Mutations in a minibinder against a phage gp6-like head-tail connector protein

The target was the phage gp6-like head-tail connector protein from Sphingobacterium.

Target sequence: MAFPTLEEVKAHMNLTGIDDFDMILDMYLQAAKADAENISGRNFSNPLDENYEEPNSSIKVAILTRVATSFDCRQDNDEEGQKEAVNASIFIFRQYSKRPIF

Starting minibinder sequence: SMPASKFLRLLRENRHLAKAVLKYGEELEDAIKNDRSPKEILDLAEVFRDKMVAFGDVMGIKDKDIEYMINRVKKYVKAKEDYLQ

Here is the predicted structure of the unmutated complex.
């Protein structure tokens, strides 16, 4: 399963063919990718890295949830629901950590 | 598979599923950290699995990728049981 692309993110946001938000969506996507990698200690971007792992559907959905929630925060008043969605994605990234927590 | 254009709407409509994943994920993690019994940890793992499946069915997480997370917990429990014997 491939890492989410900007075009896949746009499709999920119903922005296909609309480029007005490309820069901010890409910023959110890169931030979510960085969080996924930093929290998990894995690399999802560079297949030549010794820590590379192909992202699975959990990682993909967690990244998309982070990007969608970041974009939604600009337009939505449900701050508690947004925080819980972000924390659920962070929890998913943490479950893929190579470092033993237990 | 889920149509891409509906993801944000589904997330907004189903924030309670993300909340459940977080709540029961944190309860499972706390049980492990507090060295609760293997039975208690596995029972919480099954509840967490159910919440991840519900969230994943809506948001597009495949069951096999949820099982990966659960299997890490099961490996921990087995190692704990073997040590205590």
């Amino acid at each position: 399963m491939a890492f989410p692309t900007l075009e896949e993110v746009k499709a999920h946001m119903n922005l296909t063919g609309i480029d007005d938000f490309d820069m901010i969506l890409d910023m959110y996507l890169q931030a979510a990718k960085a969080d996924a990698e930093n929290i998990s200690g894995r690399n999802f971007s560079n297949p030549l890295d010794e820590n590379y792992e192909e992202p699975n559907s959990s990682i993909k959905v967690a990244i998309l949830t982070r990007v969608a929630t970041s974009f939604d925060c600009r337009q939505d008043n449900d701050e508690e629901g947004q925080k819980e969605a972000v924390n659920a994605s962070i929890f998913i990234f943490r479950q893929y950590s190579k470092r033993p927590i237990f | 598979s889920m149509p891409a254009s509906k993801f944000l709407r589904l997330l907004r409509e189903n924030r309670h599923l993300a909340k459940a994943v977080l709540k029961y994920g944190e309860e499972l993690e706390d049980a492990i950290k507090n060295d609760r019994s293997p039975k208690e940890i596995l029972d919480l793992a099954e509840v967490f699995r159910d919440k991840m499946v519900a969230f994943g069915d809506v948001m597009g997480i495949k069951d096999k990728d949820i099982e990966y997370m659960i299997n890490r917990v099961k490996k921990y429990v087995k190692a704990k049981e073997d040590y205590l014997q």

All structures and outcomes here were computed from predicted interfaces, and none was measured.

The first design looked at Phe7Tyr and Arg12Lys in the binder's first helix, and the predicted call was no real change in binding. Both were conservative, keeping a ring and a positive charge. Neither this design nor the start could be placed reliably on the target, so there were no contacts to compare. The start remained the incumbent.

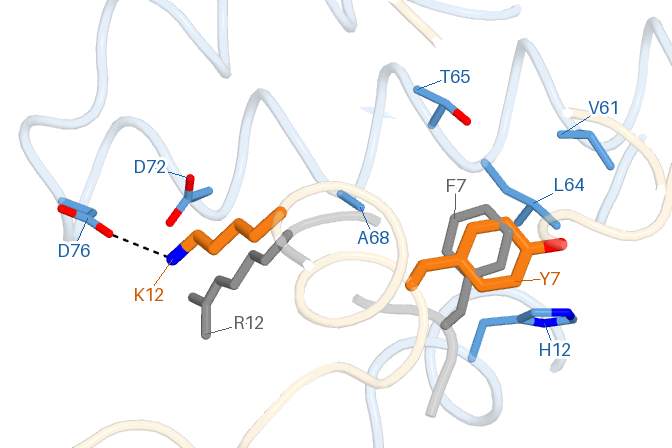
Phe7Tyr and Arg12Lys, with old side chains gray, new ones orange and target residues blue, including His12, Thr65, Asp72 and Asp76. In every panel, a dashed line is a polar contact in that particular model; the text goes by what most predictions agree on, which may be fewer bonds.

Put simply, Leu8Met with Gly56Val was predicted to make the binder stick less tightly. A flexible methionine entered the first helix, and a branched valine replaced a glycine in the second. With the binding mode still uncertain, contacts could not explain the loss.

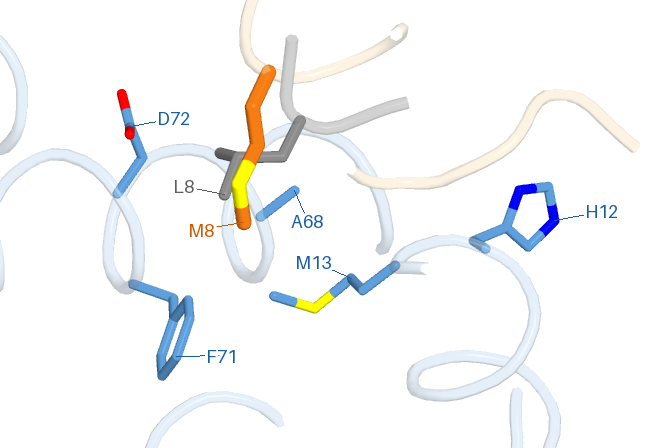
Leu8Met near target His12, Met13, Ala68, Phe71 and Asp72.

For Ile61Met with Arg72Gln, predicted affinity was essentially unaltered. The binder's loop stayed hydrophobic at position 61, while its third helix gave up a positive charge. No dependable placement emerged, so the tie said little about either position, and neither mutation was kept.

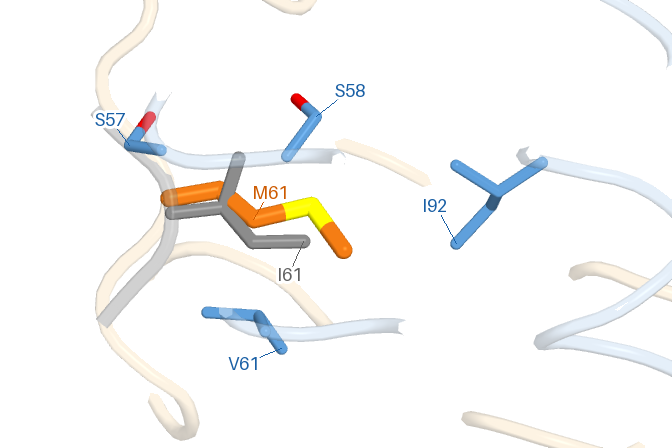
Ile61Met beside target Ser57, Ser58, Val61 and Ile92.

Checked in silico, Ser5Glu with Ile32Met looked like a wash. One added an acid just before the binder's first helix, and the other made a hydrophobic side chain late in that helix more flexible. The interface remained unresolved, and the incumbent stood.

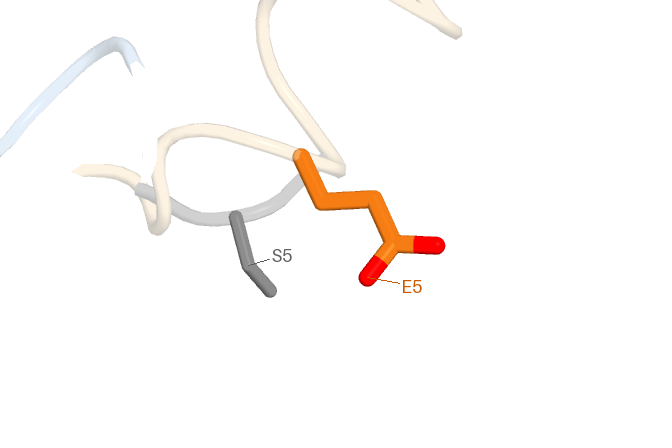
Ser5Glu, with the old binder laid onto the new pose and no target residue near enough to draw.

In terms of predicted binding, Arg15Lys with Gly25Leu was a step backward from the incumbent. Both lay in the binder's first helix. Leucine generally suits a helix better than glycine but needs much more room; without a trustworthy complex, the cause of the decline stayed open.

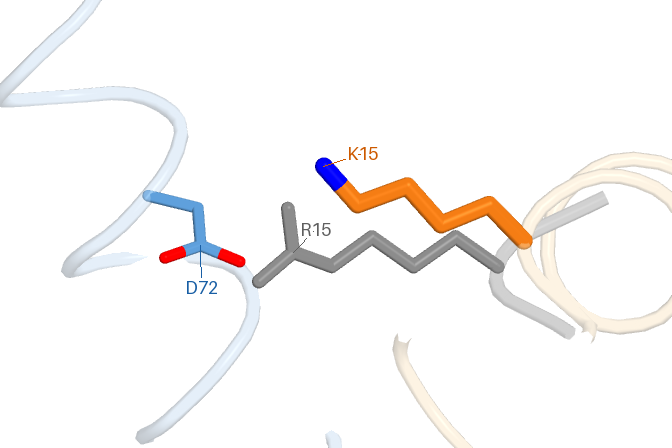
Arg15Lys near target Asp72, with the old binder laid onto the new pose.

The next design combined Phe7Ile, Glu29Arg and Asp65Ala, and the prediction was reduced binding. The binder lost a ring and reversed a charge in its first helix, and shed an acid in its third. Again there were no reliable contacts to interpret.

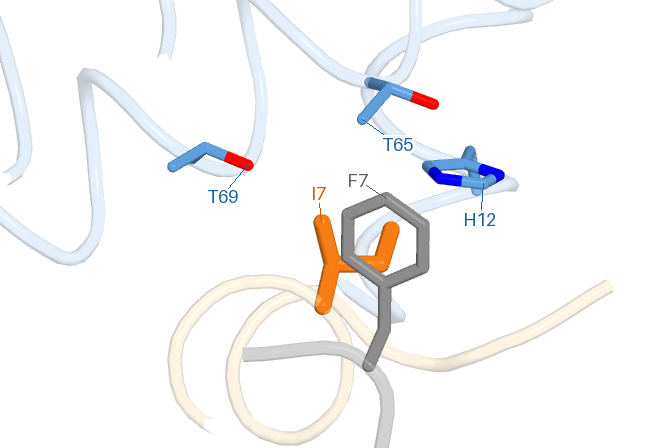
Phe7Ile near target His12, Thr65 and Thr69, with the old binder superimposed on the new pose.

Arg12Lys with Leu22Val was predicted to make the binder hold the target more tightly. Where the start had no settled placement, this design laid its first helix against the target's helices. Binder Lys12 formed salt bridges with target Asp72 and Asp76, a natural match of opposite charges, and the compact Val22 rested against target Asn87 and Ala88.

Arg12Lys had brought no gain alongside Phe7Tyr, which might point to the valine, but the tyrosine could equally have masked a benefit. Both mutations were carried forward in the new incumbent.

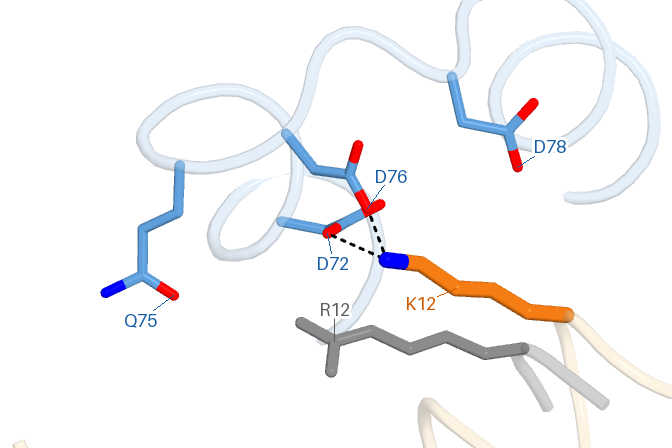
Arg12Lys among target Asp72, Gln75, Asp76 and Asp78.

Predicted affinity for Phe7Thr, Lys19Asn and Arg72Tyr together was severely compromised. In the incumbent's first helix, Phe7 lay against target His12, Leu64, Thr65 and Ala68, and Lys19 against target Glu84. In its third helix, Arg72 hydrogen-bonded to the backbone of target Gln95 and Ser97, though close to the like charge of target Arg42.

The variant could no longer be placed with confidence. Threonine probably covered too little of the surface under the ring, and any relief of charge repulsion seemed to be outweighed, but the three effects could not be separated.

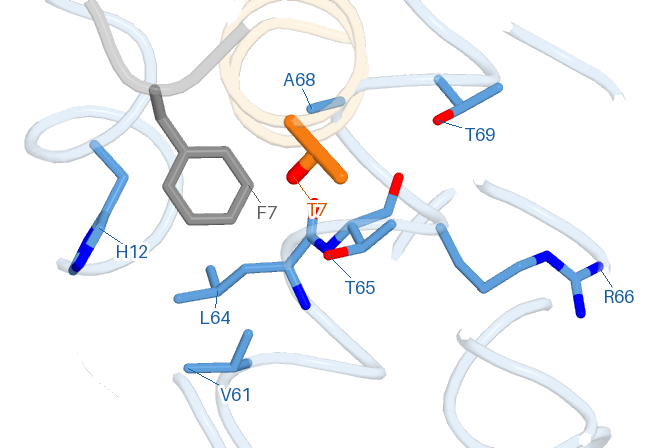
Phe7Thr near target His12, Leu64, Thr65 and Ala68, with the variant laid onto the earlier design's pose.

In silico, Phe7Tyr with Leu11Phe looked like a downgrade. Binder Leu11 had touched target Thr65 and Ala85, a helical turn along from binder Phe7, and enlarging both side chains left the binding mode uncertain. The hydroxyl may have fitted poorly against a partly nonpolar surface, or the added ring may have crowded its neighbours.

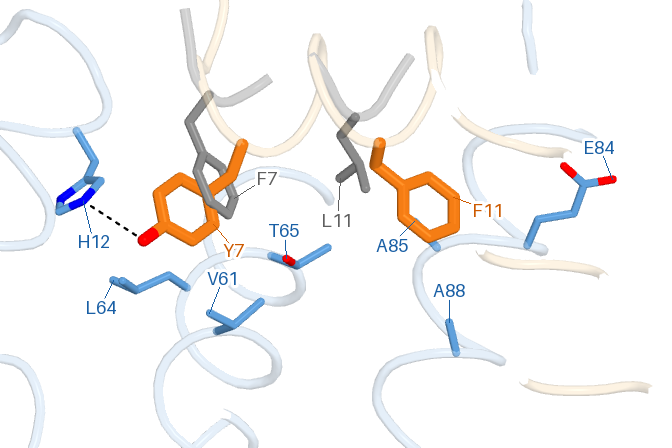
Phe7Tyr and Leu11Phe with target His12, Leu64, Thr65, Glu84, Ala85 and Ala88.

For modelled binding, Ala4Leu with Leu11Phe fell behind the incumbent. Ala4, in the binder's opening loop, had only grazed target Asn14, and the variant gave no dependable contacts. Two losses sharing Leu11Phe suggested that the ring was hard to accommodate in this sequence, although each time it came with another enlargement.

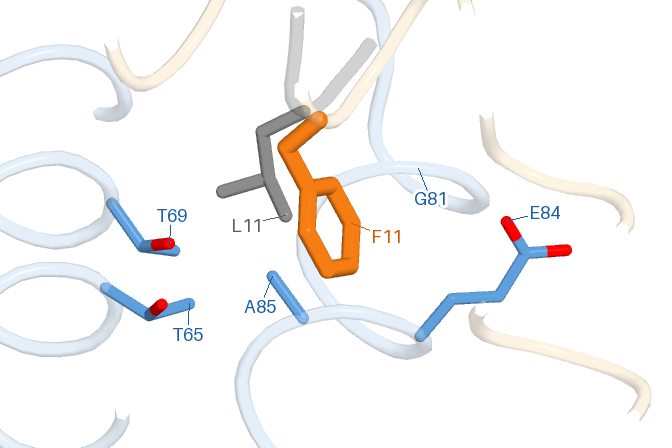
Leu11Phe near target Thr65, Thr69, Gly81, Glu84 and Ala85.

Lys33Leu and Ile61Asn were examined next, and the predicted call was sharply reduced binding. Lys33, late in the binder's first helix, had made only glancing contact with target Ile101, whereas Ile61 in the binder's loop sat against target Ser57, Ser58 and Val61. The variant lost its defined placement. A polar amide would be a poor partner for that valine, making position 61 the likelier cause, though an unproven one.

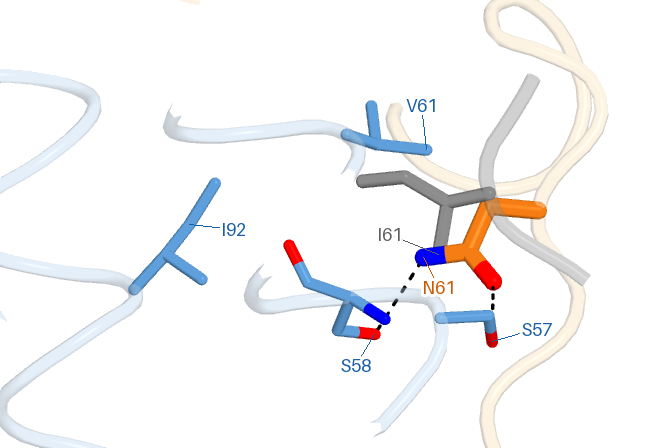
Ile61Asn beside target Ser57, Ser58, Val61 and Ile92.

Put simply, Leu8Ala, Leu11Phe and Ala45Leu were predicted to make the binder stick far more tightly. Binder Phe11 kept the leucine's contacts with target Thr65 and Ala85 and extended to Thr69, Glu84 and Ala88, spreading across two target helices. Binder Ala8, despite its size, retained target Ala68 and Asp72 and added Thr69. Leu45, in the binder's second helix, had no persistent target contact, like the alanine before it, so any contribution was presumably indirect.

Elsewhere, binder Arg15 and Lys19 gained salt bridges to target Glu84, and binder Val21 met target Phe91. In exchange, binder Ser5 lost a hydrogen bond to the backbone of target His12, and binder Phe7 and Arg15 left target Ala68 and Gly81, respectively. Since Leu11Phe had twice been in losing designs that retained Leu8, shrinking position 8 may have let the helix settle with room for the ring. No design isolated that effect, and all three mutations passed into the new incumbent.

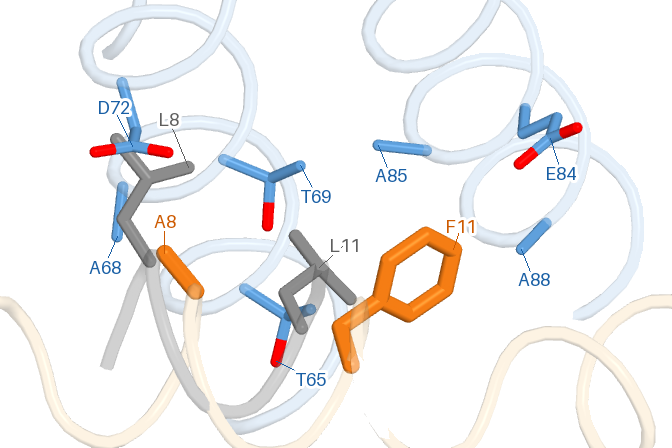
Leu11Phe and Leu8Ala with target Thr65, Ala68, Thr69, Asp72, Glu84, Ala85 and Ala88.

With Arg15Tyr and Gly60Leu, computed affinity was badly compromised. Binder Arg15 had paired with target Glu84, but the neutral tyrosine merely brushed that residue and target Glu80, and the salt bridge from binder Lys19 disappeared too. In the binder's loop, Gly60 had skimmed target Ser57 and Val61, and leucine managed only a light touch on the valine. Leaving Glu84 without either charged partner was a plausible source of the loss.

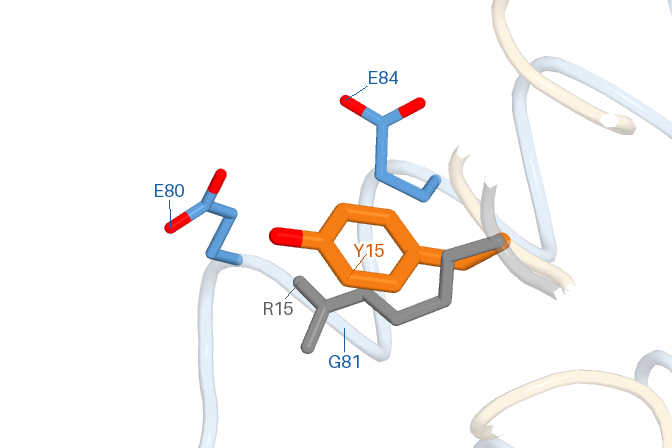
Arg15Tyr near target Glu80, Gly81 and Glu84.

Checked computationally, Lys12Arg with Val21Leu came out as a downgrade. Binder Lys12 had bridged target Asp72 and Asp76; arginine instead paired with target Asp76 and Asp78 and lay along Thr69 and Cys73. Binder Leu21 touched target Phe91 as the valine had. The bridge to Asp72 may have been the more valuable one, or leucine may have fitted less well, but the contacts gave no clear answer.

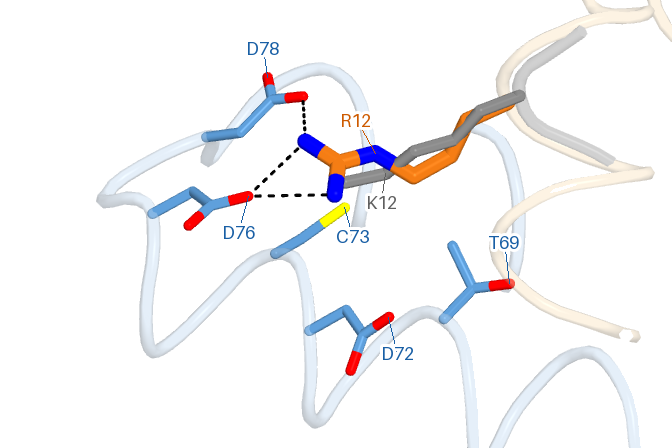
Lys12Arg among target Thr69, Asp72, Cys73, Asp76 and Asp78.

In terms of expected binding, Ile61Ser with Asp65Gln was a large step backward. Binder Ser61 still touched target Val61 and hydrogen-bonded to Ser58, but offered far less nonpolar surface than isoleucine. Asp65, in the binder's third helix, had rested on target Asn56 and hydrogen-bonded to both the backbone and side chain of target Ser57, while its own backbone bonded to target Tyr96. Glutamine exchanged this network for a bond to the backbone of target Gln95 and packing against Gln95 and Tyr96.

Binder Lys62 also lost its backbone bond to target Ser57, and binder Glu26 and Glu29 lost their respective links to target Arg94 and Gln95. New packing elsewhere, including binder Phe7 on target Val61, apparently could not compensate.

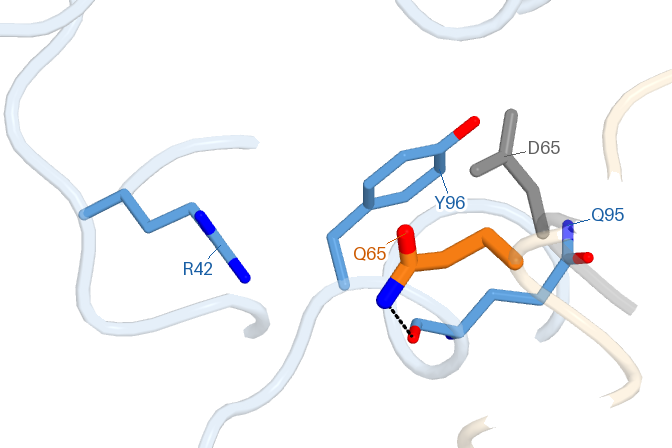
Asp65Gln near target Arg42, Gln95 and Tyr96, with the old binder laid onto the new pose.

Another design looked at Ala4Met with Arg15Lys, and the predicted call was weaker binding. Binder Ala4 had grazed target Met13 and Asn14, whereas methionine lay against target Asp72. Binder Lys15 preserved the salt bridge to target Glu84. Binder Met2 and Met52 picked up target Leu15 and Ile92, respectively, but binder Lys12 lost its bridge to target Asp76, and binder Lys19 and Val22 stopped packing against target Glu84 and Ala88. The cost may therefore have come from a shift along the first helix.

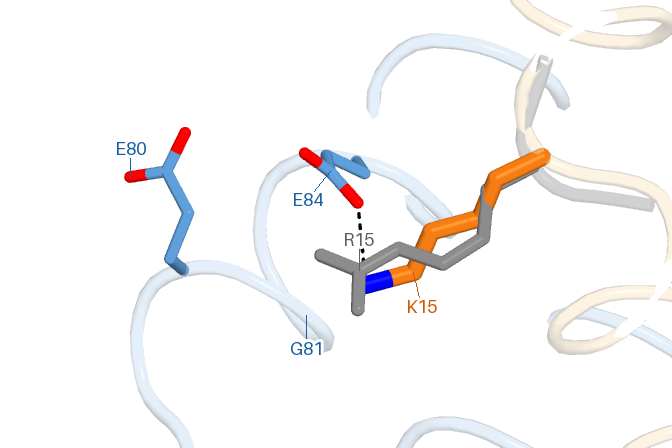
Arg15Lys near target Glu80, Gly81 and Glu84.

Ile61Ser, Lys62Thr and Met69Tyr were predicted to make the binder stick much less tightly. In the binder's loop, Ser61 kept target Ser58 but lost Val61, and Thr62 gave up the lysine's packing and backbone hydrogen bond with target Ser57. In the third helix, Met69 had covered target Gln95 and Tyr96; tyrosine kept only Gln95, adding a bond between their backbones. Binder Glu26 and Glu29 again lost their links to target Arg94 and Gln95, and now lay against target Phe91. Every design with a polar residue at binder position 61 had suffered heavily, suggesting a need for hydrophobic bulk there, although other mutations always came with it.

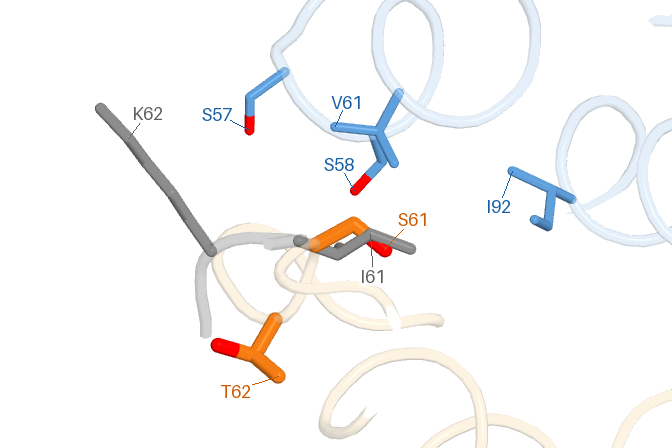
Ile61Ser and Lys62Thr beside target Ser57, Ser58, Val61 and Ile92.

Modelled affinity for Glu26Ala, Phe55Ile and Arg72Glu was greatly compromised. None of the new side chains held a lasting target contact. Binder position 26 lost its salt bridge to target Arg94, position 55 its faint touch on target Ile92, and position 72 its bonds to the backbone of target Gln95 and Ser97. Glutamate cannot donate hydrogen bonds to carbonyls as arginine does, which probably contributed. Among the wider losses, binder Tyr68 released target Arg42, and binder Lys12 released target Asp76.

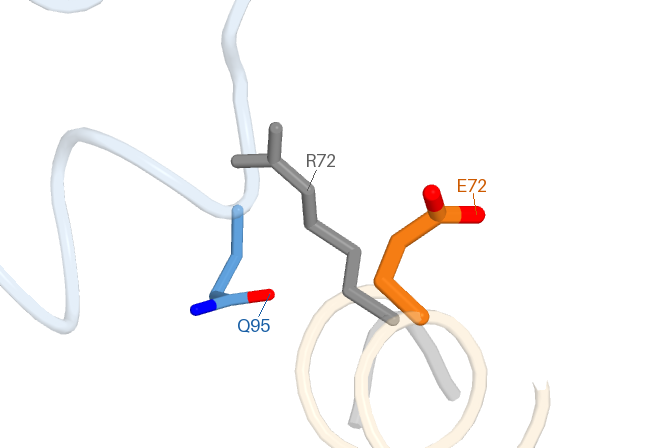
Arg72Glu near target Gln95, with the old binder superimposed on the new pose.

In predicted binding, Lys12Gln, Phe55Tyr and Met59Phe were a step down from the incumbent. Neutral Gln12 only skimmed the target surface where lysine had bridged Asp72 and Asp76. In the binder's second helix, Tyr55 made fuller contact with target Ile92, and Phe59 added target Val61 to the methionine's contact with Thr65. However, binder Ala8 lost target Thr69, and binder Phe11 lost target Ala88. The extra aromatic packing seemed insufficient to repay the missing charge and the looser first helix.

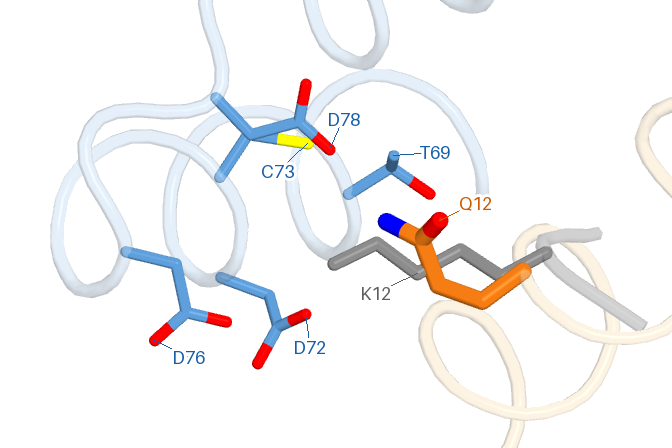
Lys12Gln among target Thr69, Asp72, Cys73, Asp76 and Asp78.

The best design overall carried Leu8Ala, Leu11Phe, Arg12Lys, Leu22Val and Ala45Leu. It had a confidently modelled interface and was predicted to bind far better than the start.

Final sequence: SMPASKFARLFKENRHLAKAVVKYGEELEDAIKNDRSPKEILDLLEVFRDKMVAFGDVMGIKDKDIEYMINRVKKYVKAKEDYLQ

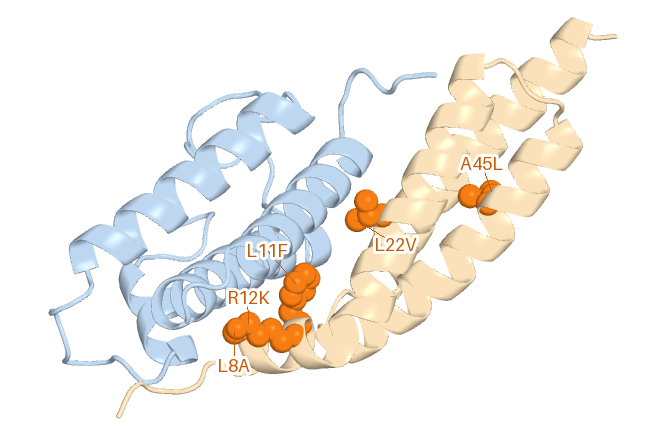
The whole final complex, with the target pale blue, the binder pale orange and side chains that differ from the start as orange spheres.

The predictions favored a binder whose first helix mixed large and small nonpolar side chains: Phe7 against target His12 and Leu64, a small Ala8 beside a Phe11 spanning the target helices around Thr65 and Ala85, and valines at 21 and 22 against target Phe91. They also favored complementary charges, with binder Lys12 at target Asp72 and Asp76, binder Arg15 and Lys19 at target Glu84, and binder Glu26 and Glu29 at target Arg94. Beyond that helix, the preferred binder set hydrophobic Ile61 on target Val61, the short acceptor Asp65 at target Ser57, Met69 on target Gln95 and Tyr96, and the donor Arg72 at the nearby target backbone.

Because mutations always came in groups, these preferences remained inferences. On that footing, the predictions argued against removing the paired charges, making binder position 61 polar, taking the ring from position 7, adding bulk at position 4, or enlarging position 11 while position 8 stayed large.